# Editing a nanobody against adenosylcobinamide kinase

The target was adenosylcobinamide kinase from Eubacteriales: MILIIGGAYCGKENFAREYFSVHPVDCTPEEALNAPAILNLHEILWTILELGESTDAYIEQLIMQNPEAVILCDEIGMGVVPVDCLERLWREATGRACYELAKNAEKVIRVVCGIPVFLKD

The starting binder was this nanobody, numbered sequentially along its chain: QVQLQESGGGLVQPGGSLRLSCAASGSISGISVMGWYRQVPGKERELVATINSKDGTYFADSARGRFTISRGNAKNTVYLQMNNLKPEDTAVYYCWSRTRDYEYYGTWGQGTQVTVSS

The two are predicted to dock like this:
Amino acid sequence: MILIIGGAYCGKENFAREYFSVHPVDCTPEEALNAPAILNLHEILWTILELGESTDAYIEQLIMQNPEAVILCDEIGMGVVPVDCLERLWREATGRACYELAKNAEKVIRVVCGIPVFLKD
Amino acid sequence: QVQLQESGGGLVQPGGSLRLSCAASGSISGISVMGWYRQVPGKERELVATINSKDGTYFADSARGRFTISRGNAKNTVYLQMNNLKPEDTAVYYCWSRTRDYEYYGTWGQGTQVTVSS
Repeated sequence: MILIIGGAYCGKENFAREYFSVHPVDCTPEEALNAPAILNLHEILWTILELGESTDAYIEQLIMQNPEAVILCDEIGMGVVPVDCLERLWREATGRACYELAKNAEKVIRVVCGIPVFLKD
Repeated sequence: QVQLQESGGGLVQPGGSLRLSCAASGSISGISVMGWYRQVPGKERELVATINSKDGTYFADSARGRFTISRGNAKNTVYLQMNNLKPEDTAVYYCWSRTRDYEYYGTWGQGTQVTVSS
């Protein structure tokens, strides 16, 4: 499993295509369980929360069913705490998801201005 | 190193079927994901289908319901069964694999032409 994090539009997708020869795809929660590369995990987590389902249970399932996935996720949760309850839950869920994925990943890469920083290698 | 060899491409009429095969050789013990991309001239390669080490399958929207992907008994071969082919499926089809041992490198086959025309 490979986790690639960074800000929106930081060059994560181009990095994955060039470095891992993989084309990340927009996935539904079900599609991501089998996809070779997942473009927007943070959006998948938003969908899970809107459905009233457990993001922690979903991440456990993702790790088990798709151990080879290249996972791209925006870093969210910088700045002031959101007023909206769902946005707060999303910020927390994304942070926990990335924490659990990083424990199981072979590599964790942060892309900053198109420049990769290998956090776990 | 992993080398990929495709076979089974050709000319077929609309509504017809083809079966593509891909055989991997070399350092195959590290292969984690195998699958198929396709490319129409002047466009980017697009994902068609993949199968992971847990036999989980992924299909692009254009392939879902018409194509199936399977792994051979020796696990170094993958098959793409393409049914109900359409002119839009005309492309060069590339076998693709990713290995755990070569973190940089998805490996590409040479490609096999699939042409769907009446």

All structures and binding outcomes described here came from computational prediction, and none was measured.

## CDR2 and the CDR3 position beside target E68

The first candidate, T50F in the binder's CDR2, was predicted to diminish binding sharply. T50 had rested against target P36, but with phenylalanine there the nanobody could not be placed reliably. The ring was probably too large for a space that suited threonine. The starting sequence remained the working design.

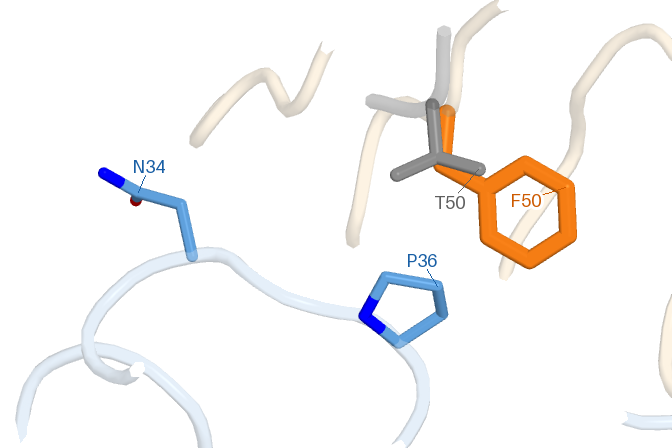
T50F is shown near target N34 and P36, with the old side chain in gray, the new one in orange and target residues in blue. The close-ups each come from a single predicted structure, whose polar contacts are dashed; a bond that most other predictions lack is treated as absent in the text.

G56T, also in CDR2, was far inferior by the score and was dropped. Binder G56 had only grazed target N34, yet replacing it left no dependable binding arrangement. Glycine fits tight spaces and allows backbone angles that threonine resists, and either property may have mattered here.

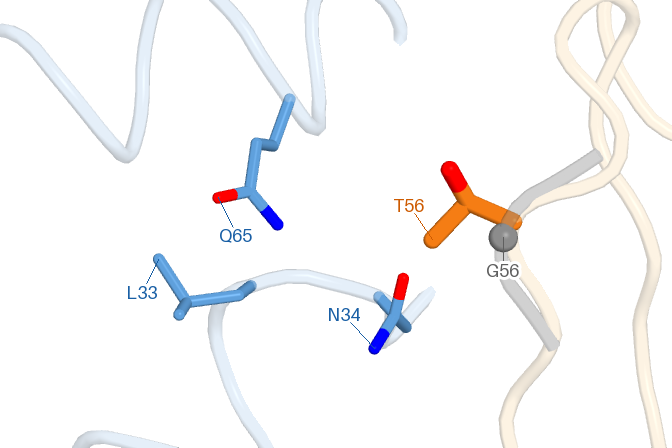
G56T is overlaid on the earlier design's pose, near target L33, N34 and Q65.

In CDR3, R100K was predicted to boost binding and entered the working design. The arginine had formed a salt bridge with target E68, whereas the lysine kept the positive charge but only brushed target E106. These contacts did not explain the gain, though they showed that this salt bridge was dispensable in the model.

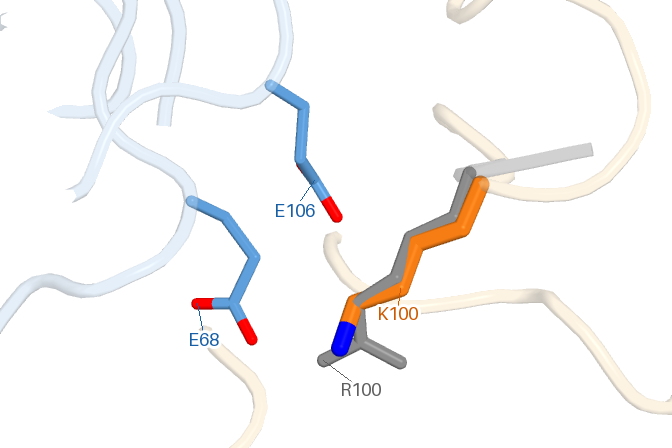
R100K is shown with target E68 and E106.

The next candidate added Y58H in CDR2 and was inferior by the score. Binder Y58 had spread across target V25, E31, N34, A35 and P36. Histidine held on to the stretch from N34 to P36 but lost V25 and E31, suggesting that its smaller, more polar ring covered the patch less well. Tyrosine stayed.

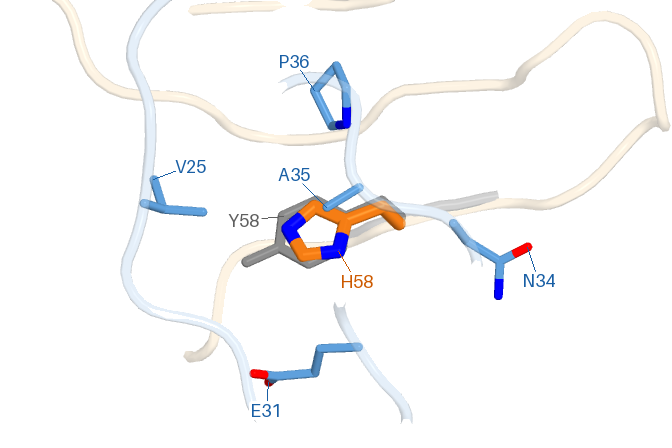
Y58H appears against target V25, E31, N34, A35 and P36.

With K54N in CDR2, predicted binding diminished greatly, and the edit was discarded. The lysine had lain against target P67, while the asparagine candidate had no trustworthy placement. Lysine offers a long hydrocarbon stem as well as a charge, and a short, polar amide may have been a poor substitute beside the proline ring.

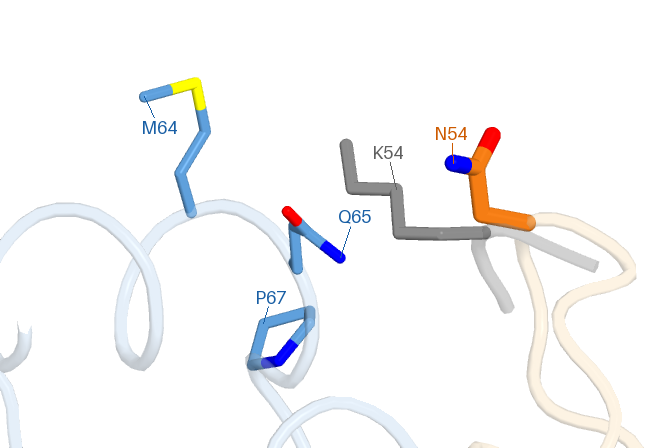
K54N is superimposed on the earlier design's pose, beside target M64, Q65 and P67.

## CDR3 and the patch beneath binder position 58

Y104V left the score essentially unchanged and was not adopted. In the working design, this CDR3 tyrosine touched target I2, F20, E106 and K107 and hydrogen-bonded to E106. Valine made no lasting contact at all. The tyrosine therefore seemed to contribute less than its broad footprint suggested.

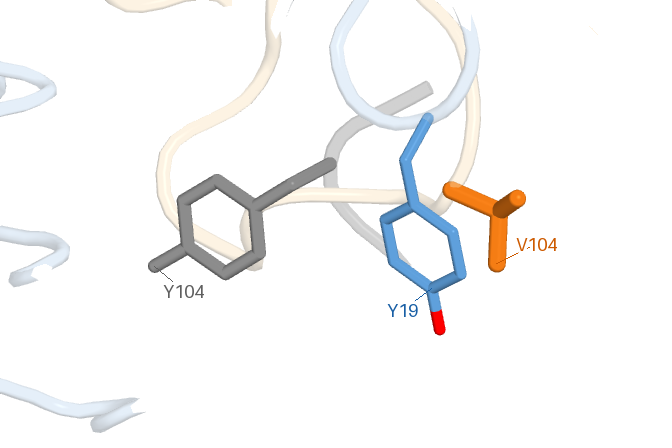
Y104V is shown near target Y19, with the old binder laid onto the new pose.

Elsewhere in CDR3, W96H was predicted to diminish binding. Binder W96 had donated a hydrogen bond to the backbone of target S21 and leaned on V22 and P36, whereas histidine merely skimmed S21. Binder R98 picked up contact with target V22, and binder Y105 lost target Y19. The smaller ring probably could not reach both the backbone and the nonpolar side chains, and tryptophan was retained.

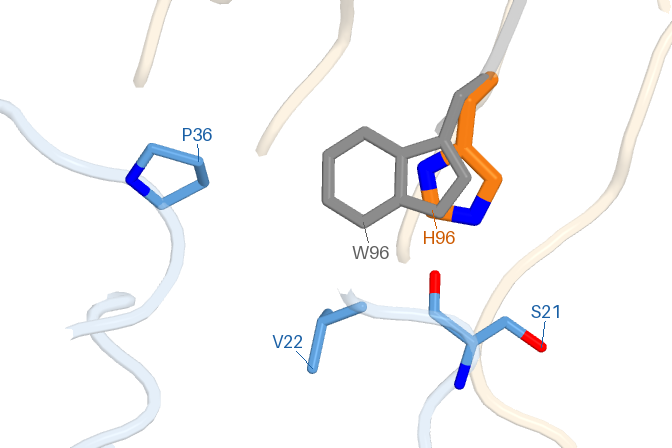
W96H is drawn with target S21, V22 and P36.

The Y58S candidate proved far inferior by the score and was set aside. The nanobody adopted a different pose, with the serine away from the tyrosine's old patch and only faintly touching target T28, P29 and T47. Serine kept a hydroxyl but no ring, which suggested that the bulk of the side chain had helped to position CDR2.

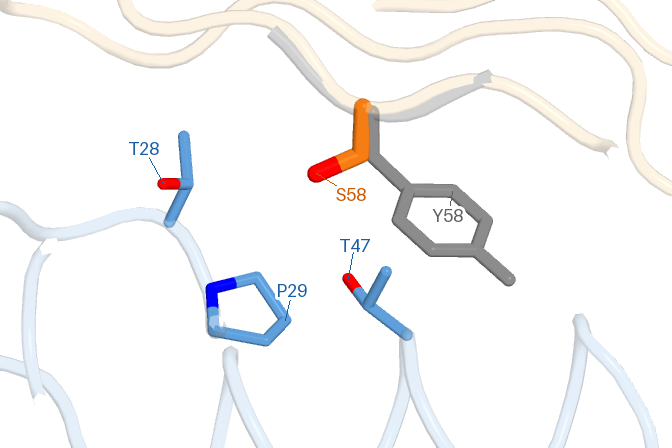
Y58S is shown near target T28, P29 and T47, with the old binder overlaid on the new pose.

K100I was predicted to diminish binding severely, so lysine stayed in CDR3. Isoleucine settled against target E68 and E106, where lysine had made only glancing contact with E106. A likely explanation was that a nonpolar group beside these carboxylates shielded them from water while offering no compensating charge.

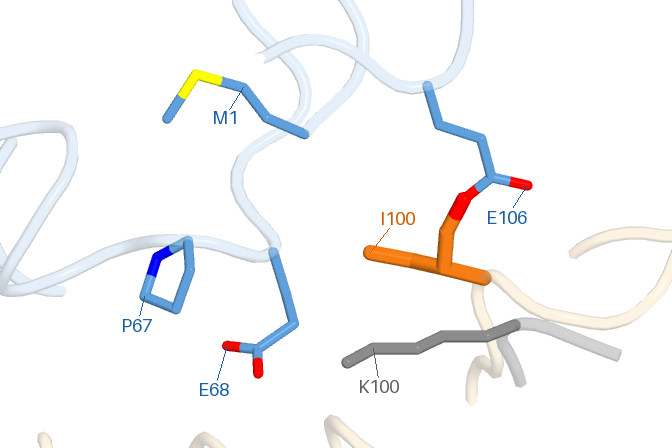
K100I appears among target M1, P67, E68 and E106.

By the score, Y58L was far inferior to the working design and was not kept. Leucine retained target E31 and A35 but gave up V25, N34 and P36. New hydrogen bonds joined binder S32 to target E68, and binder K54 and R98 to the backbones of target M64 and P36, respectively. Meanwhile, binder V33 lost target E68 and binder L47 lost target P36. In this background, the added bonds apparently did not repay the lost packing.

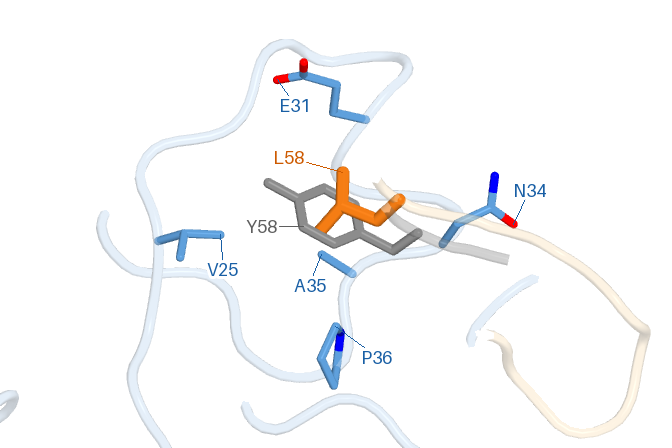
Y58L is drawn against target V25, E31, N34, A35 and P36.

G106L, in CDR3, greatly diminished predicted binding and was rejected. The glycine's backbone had hydrogen-bonded to the backbone of target F20, and with leucine no credible complex emerged. Such a bond brings the main chains close together, plausibly leaving too little room for a bulky side chain.

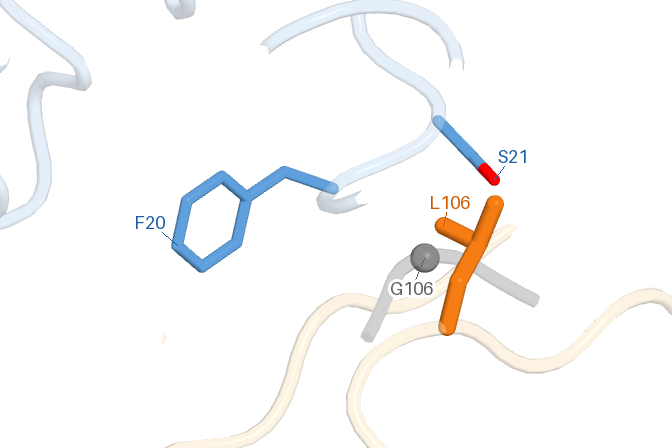
G106L is shown beside target F20 and S21.

Y58W gave a candidate that was inferior by the score, leaving tyrosine in place. Tryptophan preserved the contacts with target V25, N34, A35 and P36 but missed E31. Like histidine, it cost less than serine or leucine had. This working design thus seemed to prefer a flat ring at binder position 58, with tyrosine the closest fit.

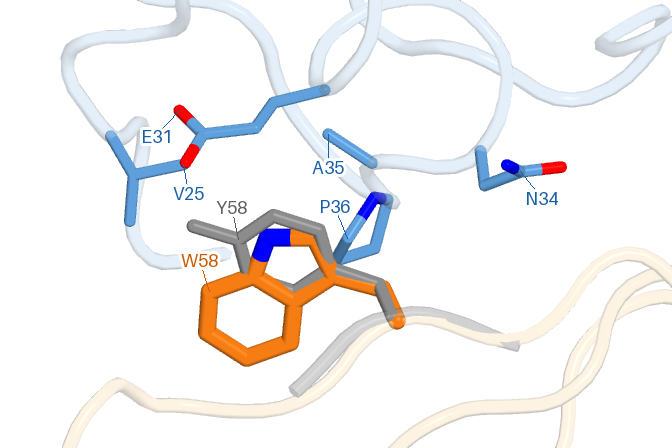
Y58W appears with target V25, E31, N34, A35 and P36.

## The target surface around F20, N34 and E68

The CDR3 edit R98W was predicted to boost binding and joined R100K in the working design. Arginine had hydrogen-bonded to the backbone of target E68, while tryptophan lay against the nonpolar target residues I2, F20, V22 and V70. Binder L47 also reached target V25, binder K54 bonded to the backbone of target M64, and binder Y105 lost target Y19. The gain could have come from covering the hydrophobic patch, from removing a charge beside it, or from both.

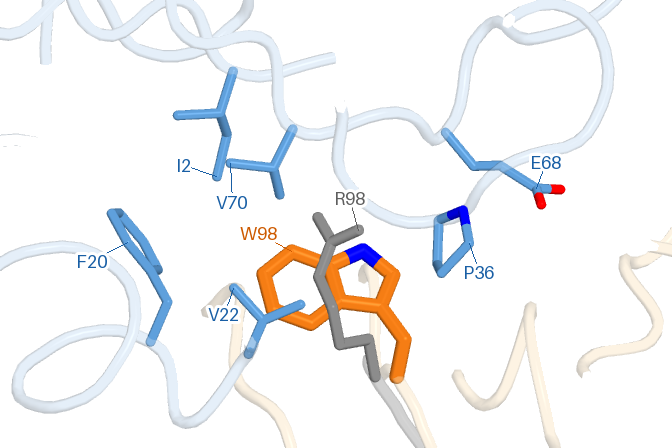
R98W is shown among target I2, F20, V22, P36, E68 and V70.

Against this new working design, N52Q in CDR2 was far inferior by the score. The asparagine had only light contact with target N34 and E68, but lengthening it by a methylene group left the nanobody without a reliable placement. Since the amide chemistry was unchanged, the limit may have been space or loop shape. Asparagine was kept.

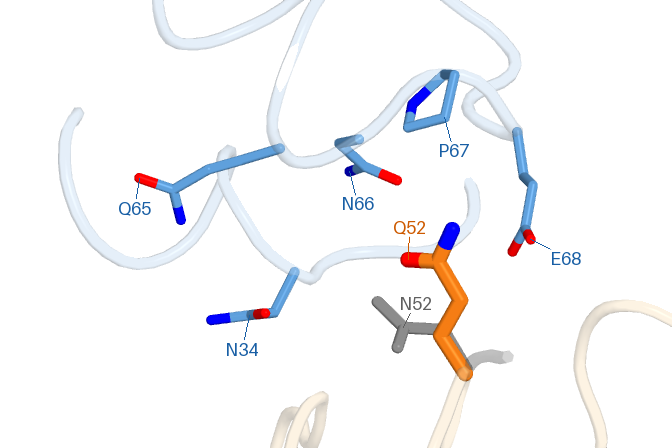
N52Q is overlaid on the earlier design's pose, near target N34, Q65, N66, P67 and E68.

T57K, in the same loop, was superior by the score and was carried forward with R98W and R100K. Threonine and lysine alike only grazed target N34, and binder K54 lost its hydrogen bond to the backbone of target M64. The contacts did not account for the improvement. An extra positive charge might have suited the acidic surface nearby, but no new salt bridge appeared.

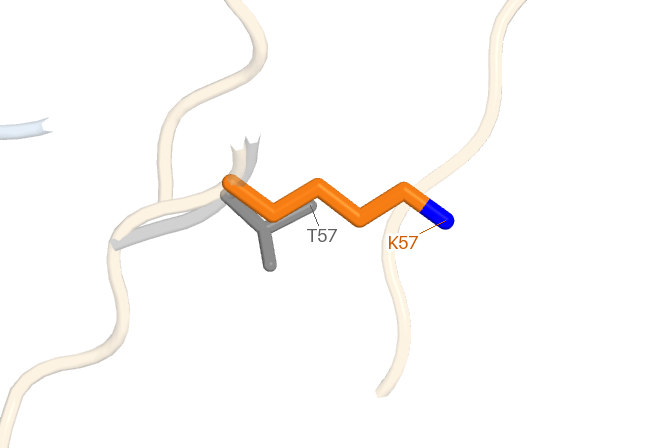
T57K is shown with no target residue close enough to be drawn.

In CDR1, V33I made no appreciable difference to predicted binding. Valine had rested on target E68, and the longer isoleucine kept that contact while also reaching target P36. The extra carbon was accommodated without evident benefit, so the working design kept valine.

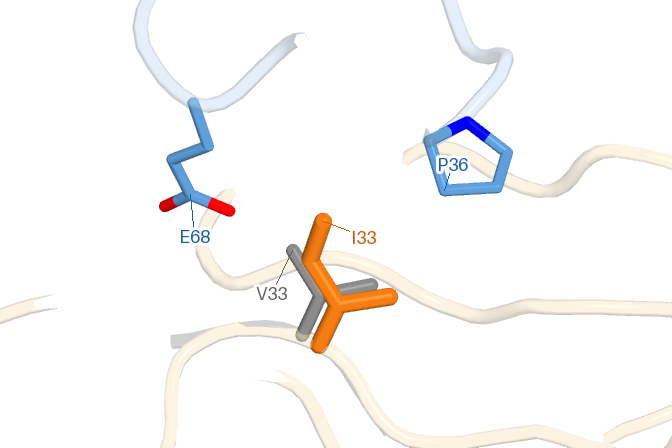
V33I is drawn with target P36 and E68.

G56L was predicted to diminish binding steeply and was discarded. Glycine's faint contact with target N34 gave way to a complex that could not be modelled with confidence. Polar threonine and nonpolar leucine had now fared alike, which pointed to a need for glycine's small size or backbone freedom.

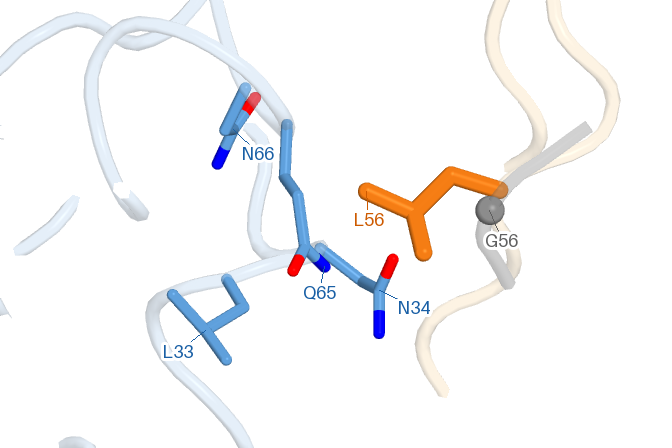
G56L is superimposed on the earlier design's pose, beside target L33, N34, Q65 and N66.

The W98N candidate was about level with the working design by the score, and tryptophan stayed. Asparagine gave up target I2, F20 and V70 and only brushed E68. Binder N52 gained a hydrogen bond to the backbone of target Q65, while binder W108 lost target H23. This cast doubt on hydrophobic packing as the source of the R98W gain: removing arginine may have mattered more, or the new bond may have compensated.

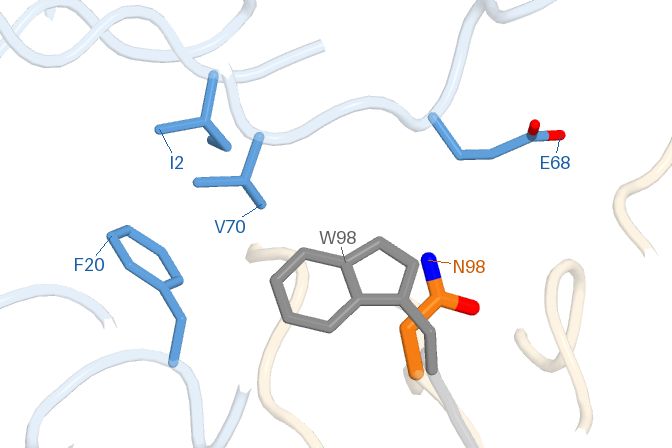
W98N appears near target I2, F20, E68 and V70.

Y58L, now made alongside T57K+R98W+R100K, left predicted binding roughly unchanged and was not adopted. Leucine again kept only target E31 and A35 from the tyrosine's patch. Binder K54 and Y104 gained hydrogen bonds to the backbones of target M64 and M1, respectively, while those from binder Y37 and R45 to target H23, and from binder S53 to target E68, disappeared. The same edit had been very costly before T57K and R98W were present, so one or both may have reduced the reliance on a ring here.

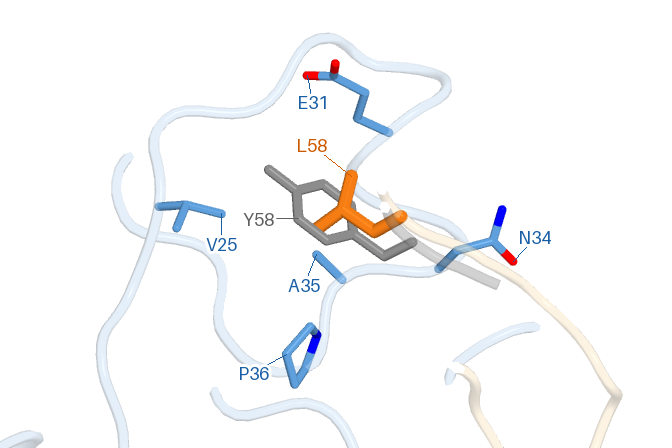
Y58L is shown in this background with target V25, E31, N34, A35 and P36.

## The interface as a whole

The best design overall carried T57K+R98W+R100K. It was far superior to the starting nanobody by the score, and its interface was predicted with confidence.

Its sequence was: QVQLQESGGGLVQPGGSLRLSCAASGSISGISVMGWYRQVPGKERELVATINSKDGKYFADSARGRFTISRGNAKNTVYLQMNNLKPEDTAVYYCWSWTKDYEYYGTWGQGTQVTVSS

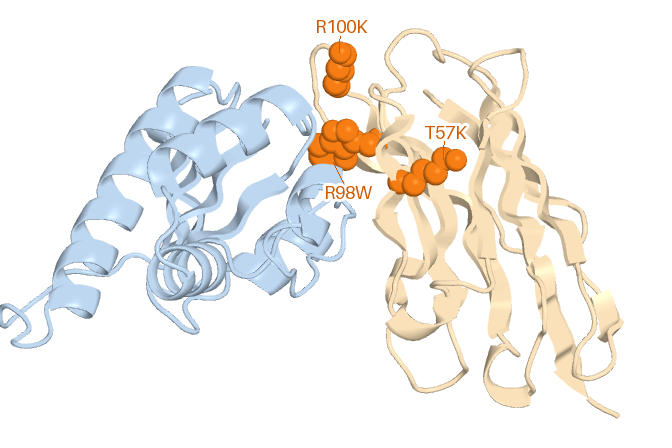
The final complex is shown with the target in pale blue, the binder in pale orange and the side chains of T57K+R98W+R100K as orange spheres.

The predictions favored a binder with aromatic side chains around target P36: Y58 covering target V25, E31 and N34 to P36, and W96 reaching target V22, P36 and the backbone of S21. No replacement tried at either position was superior, although leucine at 58 was tolerated in the later background. Binder S32, V33 and S53 met target E68. In the binder's framework, Y37, R45 and W108 engaged target H23, E44 paired with target R17, and L47 lay on target V25 and P36, but these framework contacts went untested.

The preferred side chain at binder positions 54, 57 and 100 was lysine, even though K57 and K100 made little direct contact. At position 98, the predictions favored tryptophan over arginine, with asparagine doing about as well as tryptophan. Positions 33 and 104 each tolerated the replacement tried.

They argued against enlarging binder T50 or N52, giving side chains to G56 or G106, shortening K54 to asparagine, shrinking W96 or Y58 to smaller polar residues, and placing a hydrophobic residue at position 100 beside the target's glutamates. Overall, they favored broad rings on the target's nonpolar patches, lysine near its acidic surface, and small residues where the binder's loops seemed to need room or flexibility.